# Designing a minibinder for a Myxococcus cupin

The target is a cupin domain-containing protein from Myxococcus.

Target sequence: MEPKKITVRRWSELSSAPLSEERVRALRPRQWNYRVSLNKHEPGTTFDGLMSAGECFVLTGSFRIAFGEKVVKLVAGDVAALPQGSYRVVVPQEAGVVYLLAWDLAKLLAKLK

Starting binder: SIEEFEAPDGISVVIAEDVSSSEFERVREEQLRKARSLGKRLVLGYHPKDNGKRYNAIVVIPPPPPQ

Predicted structure:
């Protein structure tokens, strides 16, 4: 049984260029299955959802994300590998967050066959 | 925004980004009707935002299972 695995790296370890939406999109091949979505949440936002496995690139702000018992705080400049599954997001009362989720739609679709 | 396309192997995909709850329900209902008319199942994944007022969602109509 593989546990849920969340790994966090700093963008500055991956690139000397500033982290930006344009830069993240440029790292992915241009193919129908490579998707990047922009997510912006206001201060104090809390919600649950269902996520595909992928990478999270935090552009501004911070938030906590929980997959079952595993909870991680992510801050601007973090790049996190996130598992597929149910999750909860909690955004601080002080400031909102903006992050990109990059994921591979083909991997999701393969599980549905 | 709403993007609809066909992935390889005849898989119908709708990606709805930053849609209202009414838009989300409309997409879900339309894709349910489409799947039913084709004798296929519907798979739905979603990511609520703004305390459930907005959604990122993906709606998939895969081919029927082999049988």
């Amino acid at each position: 049984m593989e546990p849920k695995k969340i790994t966090v790296r700093r963008w500055s370890e991956l690139s000397s260029a500033p982290l930006s939406e344009e830069r993240v999109r440029a790292l992915r091949p241009r193919q129908w299955n490579y998707r990047v979505s922009l997510n912006k949440h206001e201060p104090g936002t809390t919600f649950d959802g269902l996520m595909s496995a992928g990478e999270c690139f935090v552009l501004t702000g911070s938030f906590r994300i929980a997959f079952g018992e595993k909870v991680v705080k992510l801050v601007a400049g973090d790049v996190a590998a996130l598992p597929q599954g149910s999750y909860r997001v909690v955004v601080p009362q002080e400031a909102g967050v903006v992050y990109l989720l990059a994921w591979d739609l083909a991997k999701l679709l393969a599980k549905l066959k | 925004s709403i993007e609809e396309f066909e992935a390889p192997d005849g898989i119908s995909v709708v990606i709805a980004e930053d849609v209202s709850s009414s838009e989300f329900e409309r997409v879900r209902e339309e894709q349910l009707r489409k799947a039913r008319s084709l004798g296929k199942r519907l798979v739905l994944g979603y990511h609520p935002k703004d305390n459930g007022k907005r959604y990122n969602a993906i709606v998939v109509i895969p081919p029927p299972p082999p049988q």

Every structure and outcome here comes from computational prediction, and none has been measured in an experiment.

## The binder's second and fourth strands

Q: What happens with aspartate in place of Val13, on the binder's second strand?

A: The edit is expected to hurt. Val13 rests against the target's Leu109, whereas with aspartate the binder cannot be placed on the target with confidence. A charged group probably fares badly beside a leucine, which cannot replace the water it sheds. The starting design remains the incumbent, the best design so far.

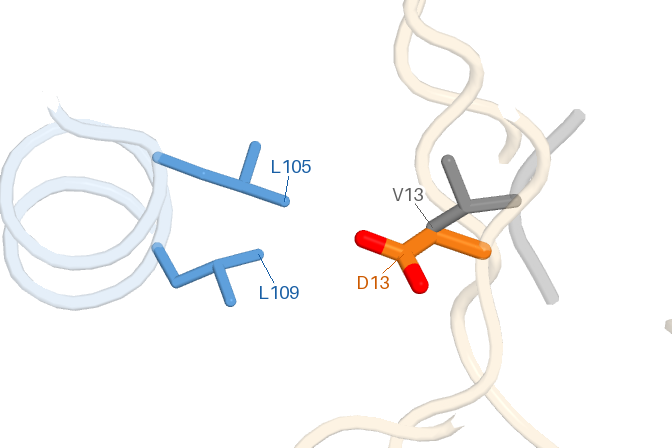
Aspartate in place of binder Val13, near target Leu105 and Leu109, with the old side chain gray, the new one orange and target residues blue. These views use one predicted model apiece and draw its polar contacts as dashes; some don't hold up in repeat predictions, and the text doesn't count them.

Q: What about serine in place of Asn56, on the fourth strand?

A: This is expected to enhance affinity greatly, and Ser56 is carried forward. Asparagine hydrogen-bonds to target Asn39, while serine only grazes target Ser37. Elsewhere, binder Glu17 and Lys49 gain hydrogen bonds to that same Ser37, binder His47 shifts its packing from target Phe47 to Met51, and binder Val13 loses its contact with target Leu109. The smaller side chain may work by giving its neighbours room to settle.

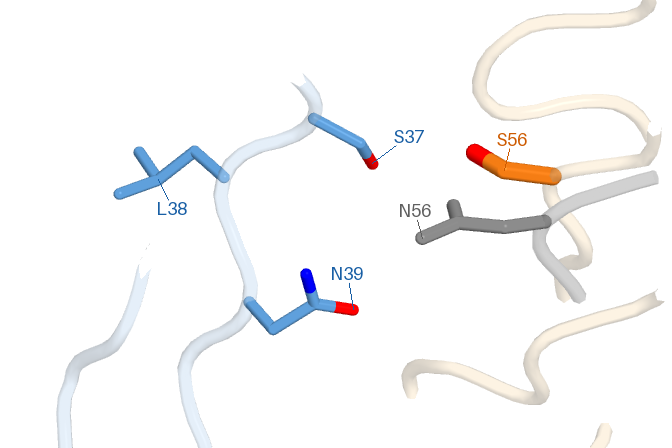
Serine in place of binder Asn56, with target Ser37, Leu38 and Asn39.

Q: How does the new incumbent respond to valine in place of Ile15, on the second strand?

A: The edit is expected to reduce affinity and is dropped. Both side chains lie against target Arg35, so the contacts do not explain the difference. Valine is a carbon shorter and may cover less of the arginine's nonpolar stem.

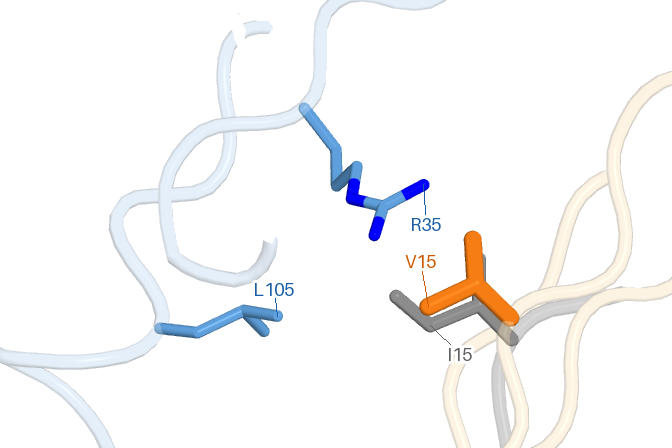
Valine in place of binder Ile15, with target Arg35 and Leu105.

Q: And valine in place of Ile58, on the fourth strand?

A: This too is expected to hurt, so Ile58 stays. Isoleucine reaches both Trp103 and Leu105 of the target, but valine meets only the tryptophan. The extra carbon seems to help fill this hydrophobic patch.

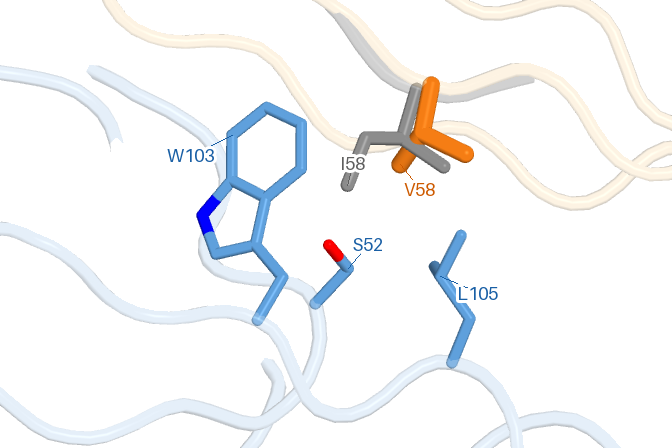
Valine in place of binder Ile58, with target Ser52, Trp103 and Leu105.

## The third strand and the loop beyond it

Q: What does glutamine in place of Asn51 do in this loop?

A: It is expected to leave affinity about the same, and the incumbent stands. Asparagine brushes target Thr45, and glutamine makes similarly faint contact with target Glu42. Neither amide is closely engaged, which may be why its reach matters little.

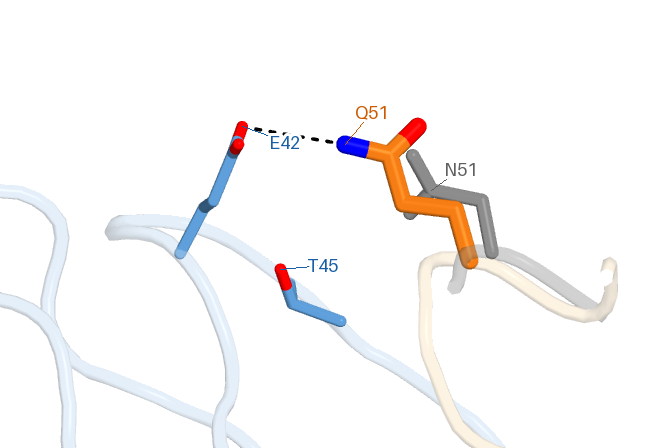
Glutamine in place of binder Asn51, with target Glu42 and Thr45.

Q: This step puts proline in place of Gly45, within the third strand. What follows?

A: Proline is expected to reduce affinity and is not kept. Glycine only skims target Leu50 and Ser52. Proline presses against Ser52, and binder Asn51 gains a hydrogen bond to target Thr45, but binder Leu44 comes away from target Leu50. Proline restricts the backbone and has no amide hydrogen to donate, so it may disturb the strand more than the new contacts repay.

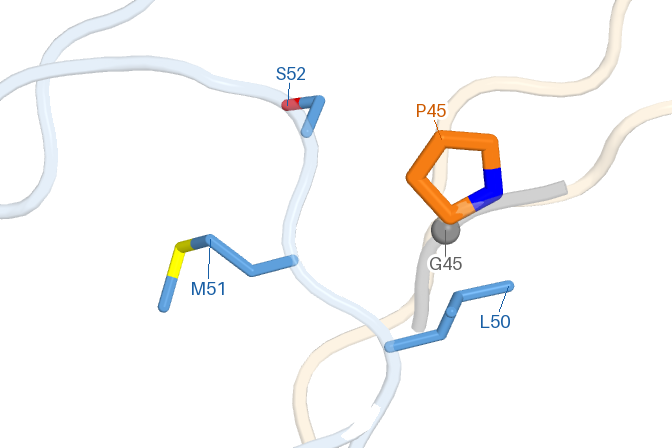
Proline in place of binder Gly45, with target Leu50, Met51 and Ser52.

Q: One position along, how does threonine in place of Tyr46 fare?

A: It is expected to hurt badly, and Tyr46 stays. The backbone hydrogen bond to the backbone of target Leu50 survives, but tyrosine's packing against target Gly49 and Leu50 disappears. Binder Arg41 also loses its hydrogen bond to the backbone of target Leu112, while binder Asn51 gains one to target Thr45. Backbone pairing alone appears insufficient here, and the broad ring probably supplies surface that threonine cannot.

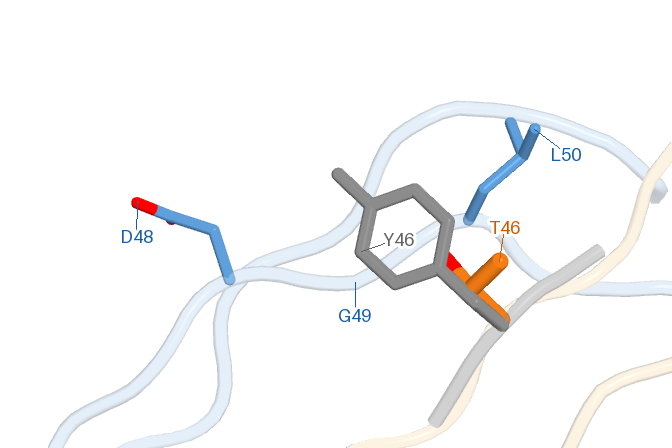
Threonine in place of binder Tyr46, with target Asp48, Gly49 and Leu50.

## The first and second strands

Q: What comes of serine in place of Glu17, on the second strand?

A: The edit is expected to reduce affinity sharply and is discarded. Glutamate lies against target Ser37 and hydrogen-bonds to it. With serine, the prediction yields no reliable arrangement of the complex, so there are no new contacts to compare. A reasonable inference is that serine, although polar, is too short to do the same job.

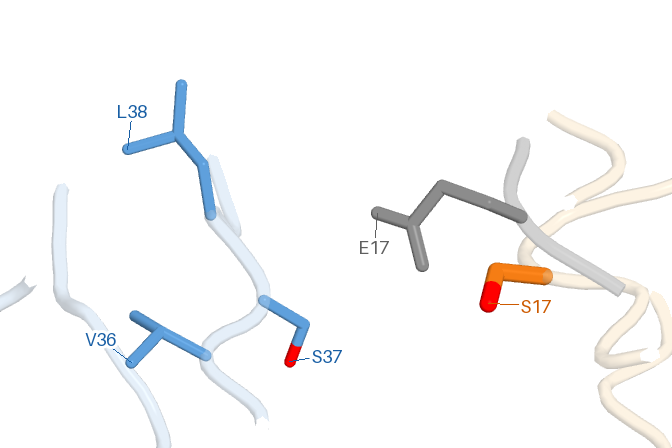
Serine in place of binder Glu17, with target Val36, Ser37 and Leu38.

Q: Suppose the same strand carries aspartate in place of Ile15. What then?

A: That is expected to hurt, so Ile15 remains. Aspartate keeps the contact with target Arg35 and adds a salt bridge to it, and the backbone of binder Gly45 gains a hydrogen bond to target Ser52. These gains do not account for the outcome. Aspartate's cost in lost water, or its poor fit to strands, may outweigh them. Like valine, it also offers less nonpolar surface than isoleucine.

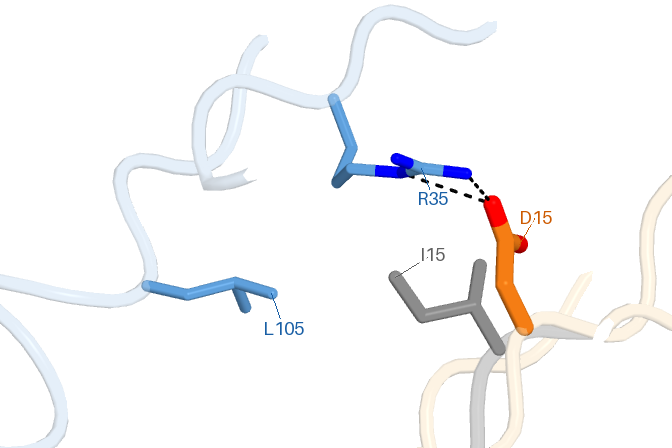
Aspartate in place of binder Ile15, with target Arg35 and Leu105.

Q: On the first strand, what is the effect of tyrosine in place of Phe5?

A: Tyrosine is expected to reduce affinity and is set aside. Either ring sits against target Trp32, but contacts shift elsewhere. Binder Ile11 and Ile15 gain packing with target Lys113 and Leu105, respectively, and binder Glu17 forms a salt bridge with target Arg35. Meanwhile, binder Glu17 and Lys49 lose their hydrogen bonds to target Ser37, and binder His47 leaves target Met51. These lost contacts are the ones that arrive with Ser56, which suggests they are worth more than their replacements.

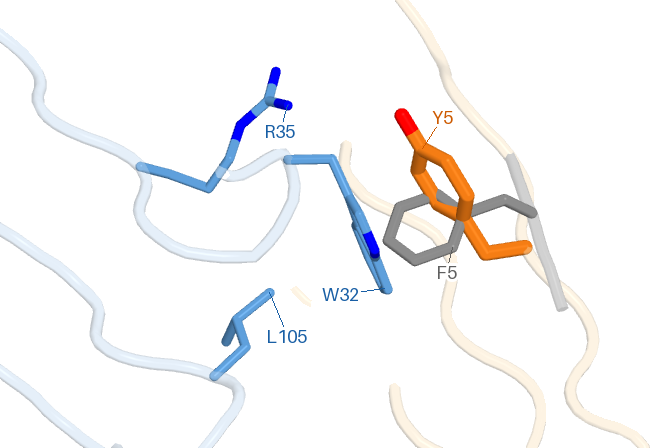
Tyrosine in place of binder Phe5, with target Trp32, Arg35 and Leu105.

Q: How about leucine in place of Phe5?

A: It is also expected to hurt, leaving the incumbent unchanged. Leucine still meets target Trp32, but binder Ala7 no longer does. Poorer coverage of the tryptophan by this stretch of the binder may be the cause.

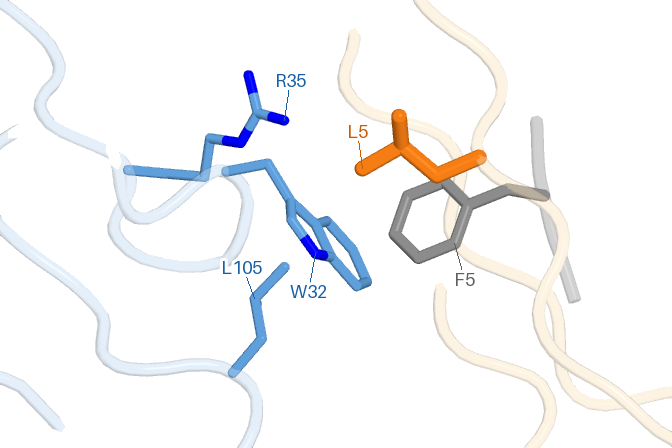
Leucine in place of binder Phe5, with target Trp32, Arg35 and Leu105.

Q: And isoleucine in place of Phe5?

A: This step is expected to make little difference, and Phe5 is retained. Isoleucine keeps the contact with target Trp32, and nothing shifts elsewhere. An aromatic ring therefore seems dispensable. Across these substitutions, what appears to count is meeting the tryptophan without unsettling other contacts.

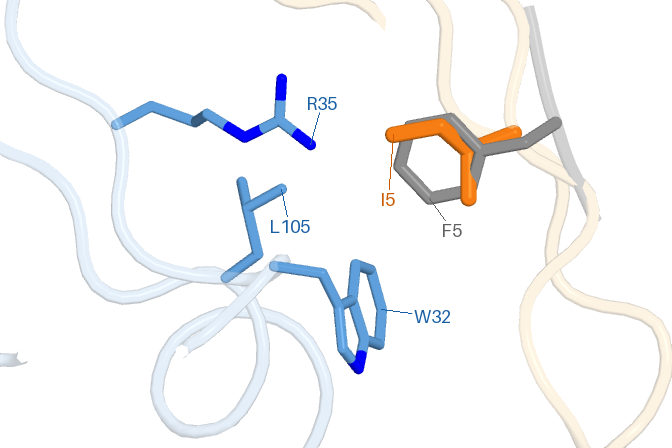
Isoleucine in place of binder Phe5, with target Trp32, Arg35 and Leu105.

## Along the third strand

Q: What happens with threonine in place of Lys49?

A: The edit is expected to hurt a great deal, so Lys49 stays. Lysine hydrogen-bonds to target Ser37 and the backbone of target Leu38, whereas threonine merely brushes target Leu38, Asn39 and His41. Binder His47 gives up target Met51 and its hydrogen bond to target Tyr87, bonding instead to target Ser37 and Asn39. Binder Glu17 also loses its bond to Ser37. Lysine's long reach probably holds this polar network in place.

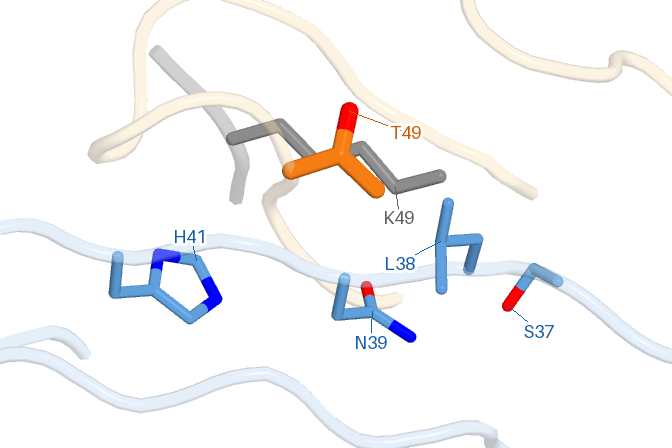
Threonine in place of binder Lys49, with target Ser37, Leu38, Asn39 and His41.

Q: What does alanine in place of Gly45 do?

A: Alanine is expected to reduce affinity and is not adopted. Where glycine lightly touches target Leu50 and Ser52, alanine packs against Ser52, so the contacts give no clear reason for the loss. As with proline, placing only nonpolar atoms beside that serine may be unrewarding.

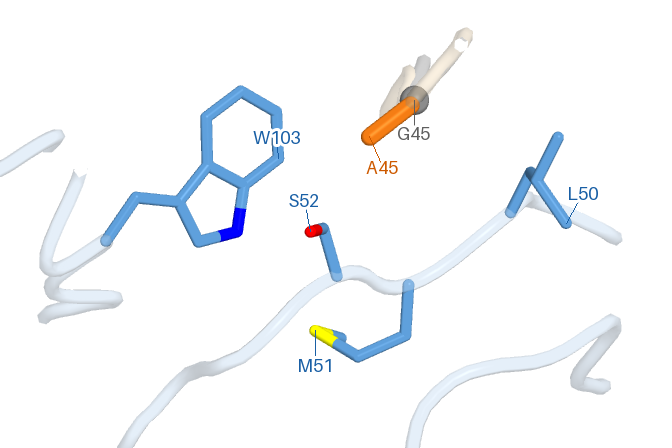
Alanine in place of binder Gly45, with target Leu50, Met51, Ser52 and Trp103.

Q: Next door, how does isoleucine in place of Leu44 fare?

A: It is expected to help, and Ile44 joins Ser56 in the incumbent. Leucine packs against target Leu50, while isoleucine hardly reaches it, and binder Ile15 loses its packing with target Arg35. The contacts do not explain the gain. One possibility is that isoleucine, which branches close to the backbone, steadies the strand.

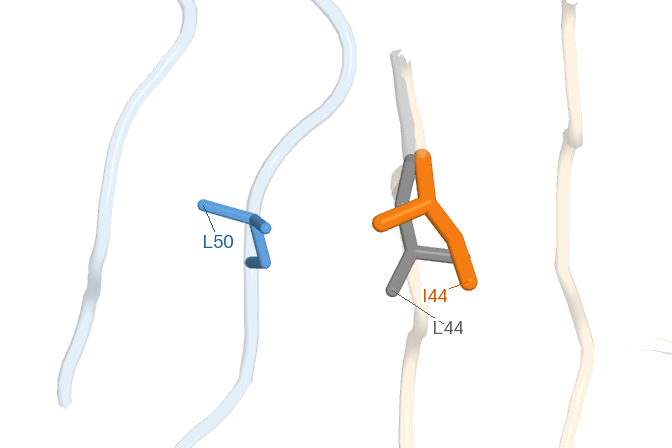
Isoleucine in place of binder Leu44, with target Leu50.

Q: From this incumbent, what follows from aspartate in place of His47?

A: The edit is expected to reduce affinity greatly, and His47 is kept. Histidine nestles against target Met51, Leu101 and Trp103 while hydrogen-bonding to target Tyr87. Aspartate keeps that bond but packs only against Leu101. Binder Glu17 and Ser56 also lose the hydrogen bonds they make to target Ser37 in the incumbent, and Glu17 loses its packing there. This largely hydrophobic site seems to suit a ring with a polar edge much better than a small charged group.

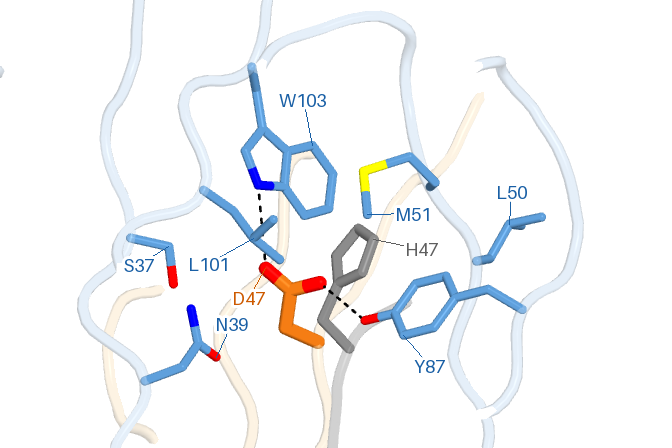
Aspartate in place of binder His47, with target residues including Met51, Tyr87, Leu101 and Trp103.

Q: What about serine in place of Gly45?

A: Serine is expected to enhance affinity and is carried forward. In contrast to glycine's glancing contacts, it both packs against target Ser52 and hydrogen-bonds to it. Binder Ile11, Ile15 and His47 gain packing with target Lys113, Arg35 and Tyr87, respectively, while binder Ile58 loses target Leu105. Since proline and alanine also pack against Ser52, the hydroxyl is the likely advantage. The comparison is imperfect, however, because only serine is tested alongside Ile44.

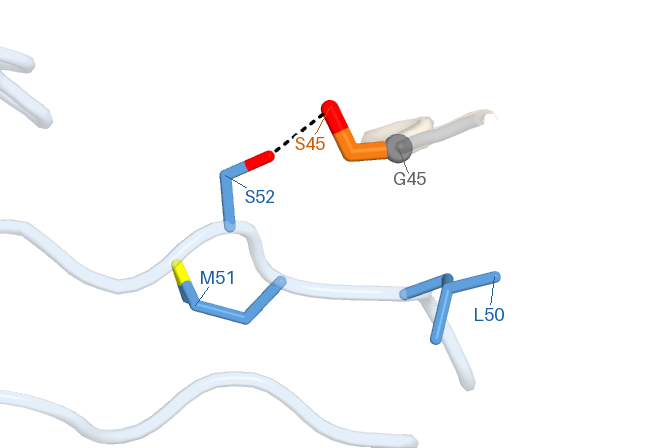
Serine in place of binder Gly45, with target Leu50, Met51 and Ser52.

## The interface as a whole

The best design has serine in place of Asn56, isoleucine in place of Leu44 and serine in place of Gly45. Together, these edits are expected to enhance affinity greatly over the start, and the interface is predicted with confidence.

Final binder: SIEEFEAPDGISVVIAEDVSSSEFERVREEQLRKARSLGKRLVISYHPKDNGKRYSAIVVIPPPPPQ

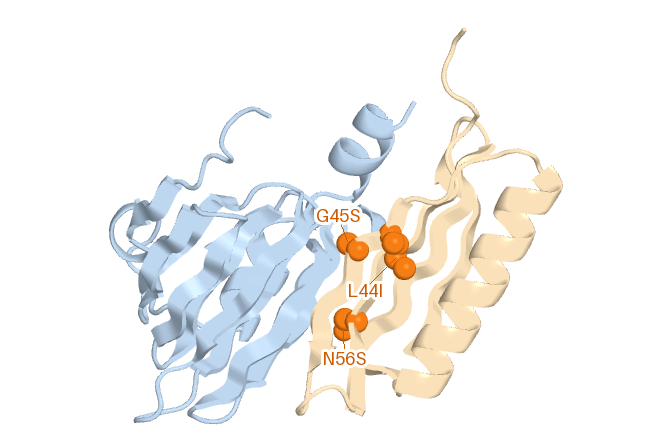
The final complex, with the target pale blue, the binder pale orange and side chains that differ from the start shown as orange spheres.

The predictions favor a binder whose third strand lies along target residues 47 to 52. There they prefer a broad ring at binder position 46, backed by main-chain pairing with target Leu50, and histidine at 47 to combine hydrophobic packing with a bond to target Tyr87. Isoleucine is favored at binder position 44, and a small hydroxyl side chain at 45, facing target Ser52.

Around target Ser37, they favor long polar side chains at binder positions 17 and 49, with a small serine at 56. Isoleucine is preferred at binder positions 15 and 58, against target Arg35 and Trp103, while position 5 accepts phenylalanine or isoleucine. Binder Ile11, Val13, Val43 and Val60 form a nonpolar face against the target helix bearing Leu109 and Leu112, although only Val13 is probed. The modelled salt bridges from binder Glu3 and Asp9 to target Arg35 and Lys113 remain untested.

On the binder, the predictions disfavor aspartate at 13, 15 or 47, the shorter replacements tried at 15, 17, 46, 49 and 58, proline or alanine at 45, and tyrosine or leucine at 5. They favor side chains that suit their own sites while preserving their neighbours' contacts, especially the hydrogen bonds to target Ser37.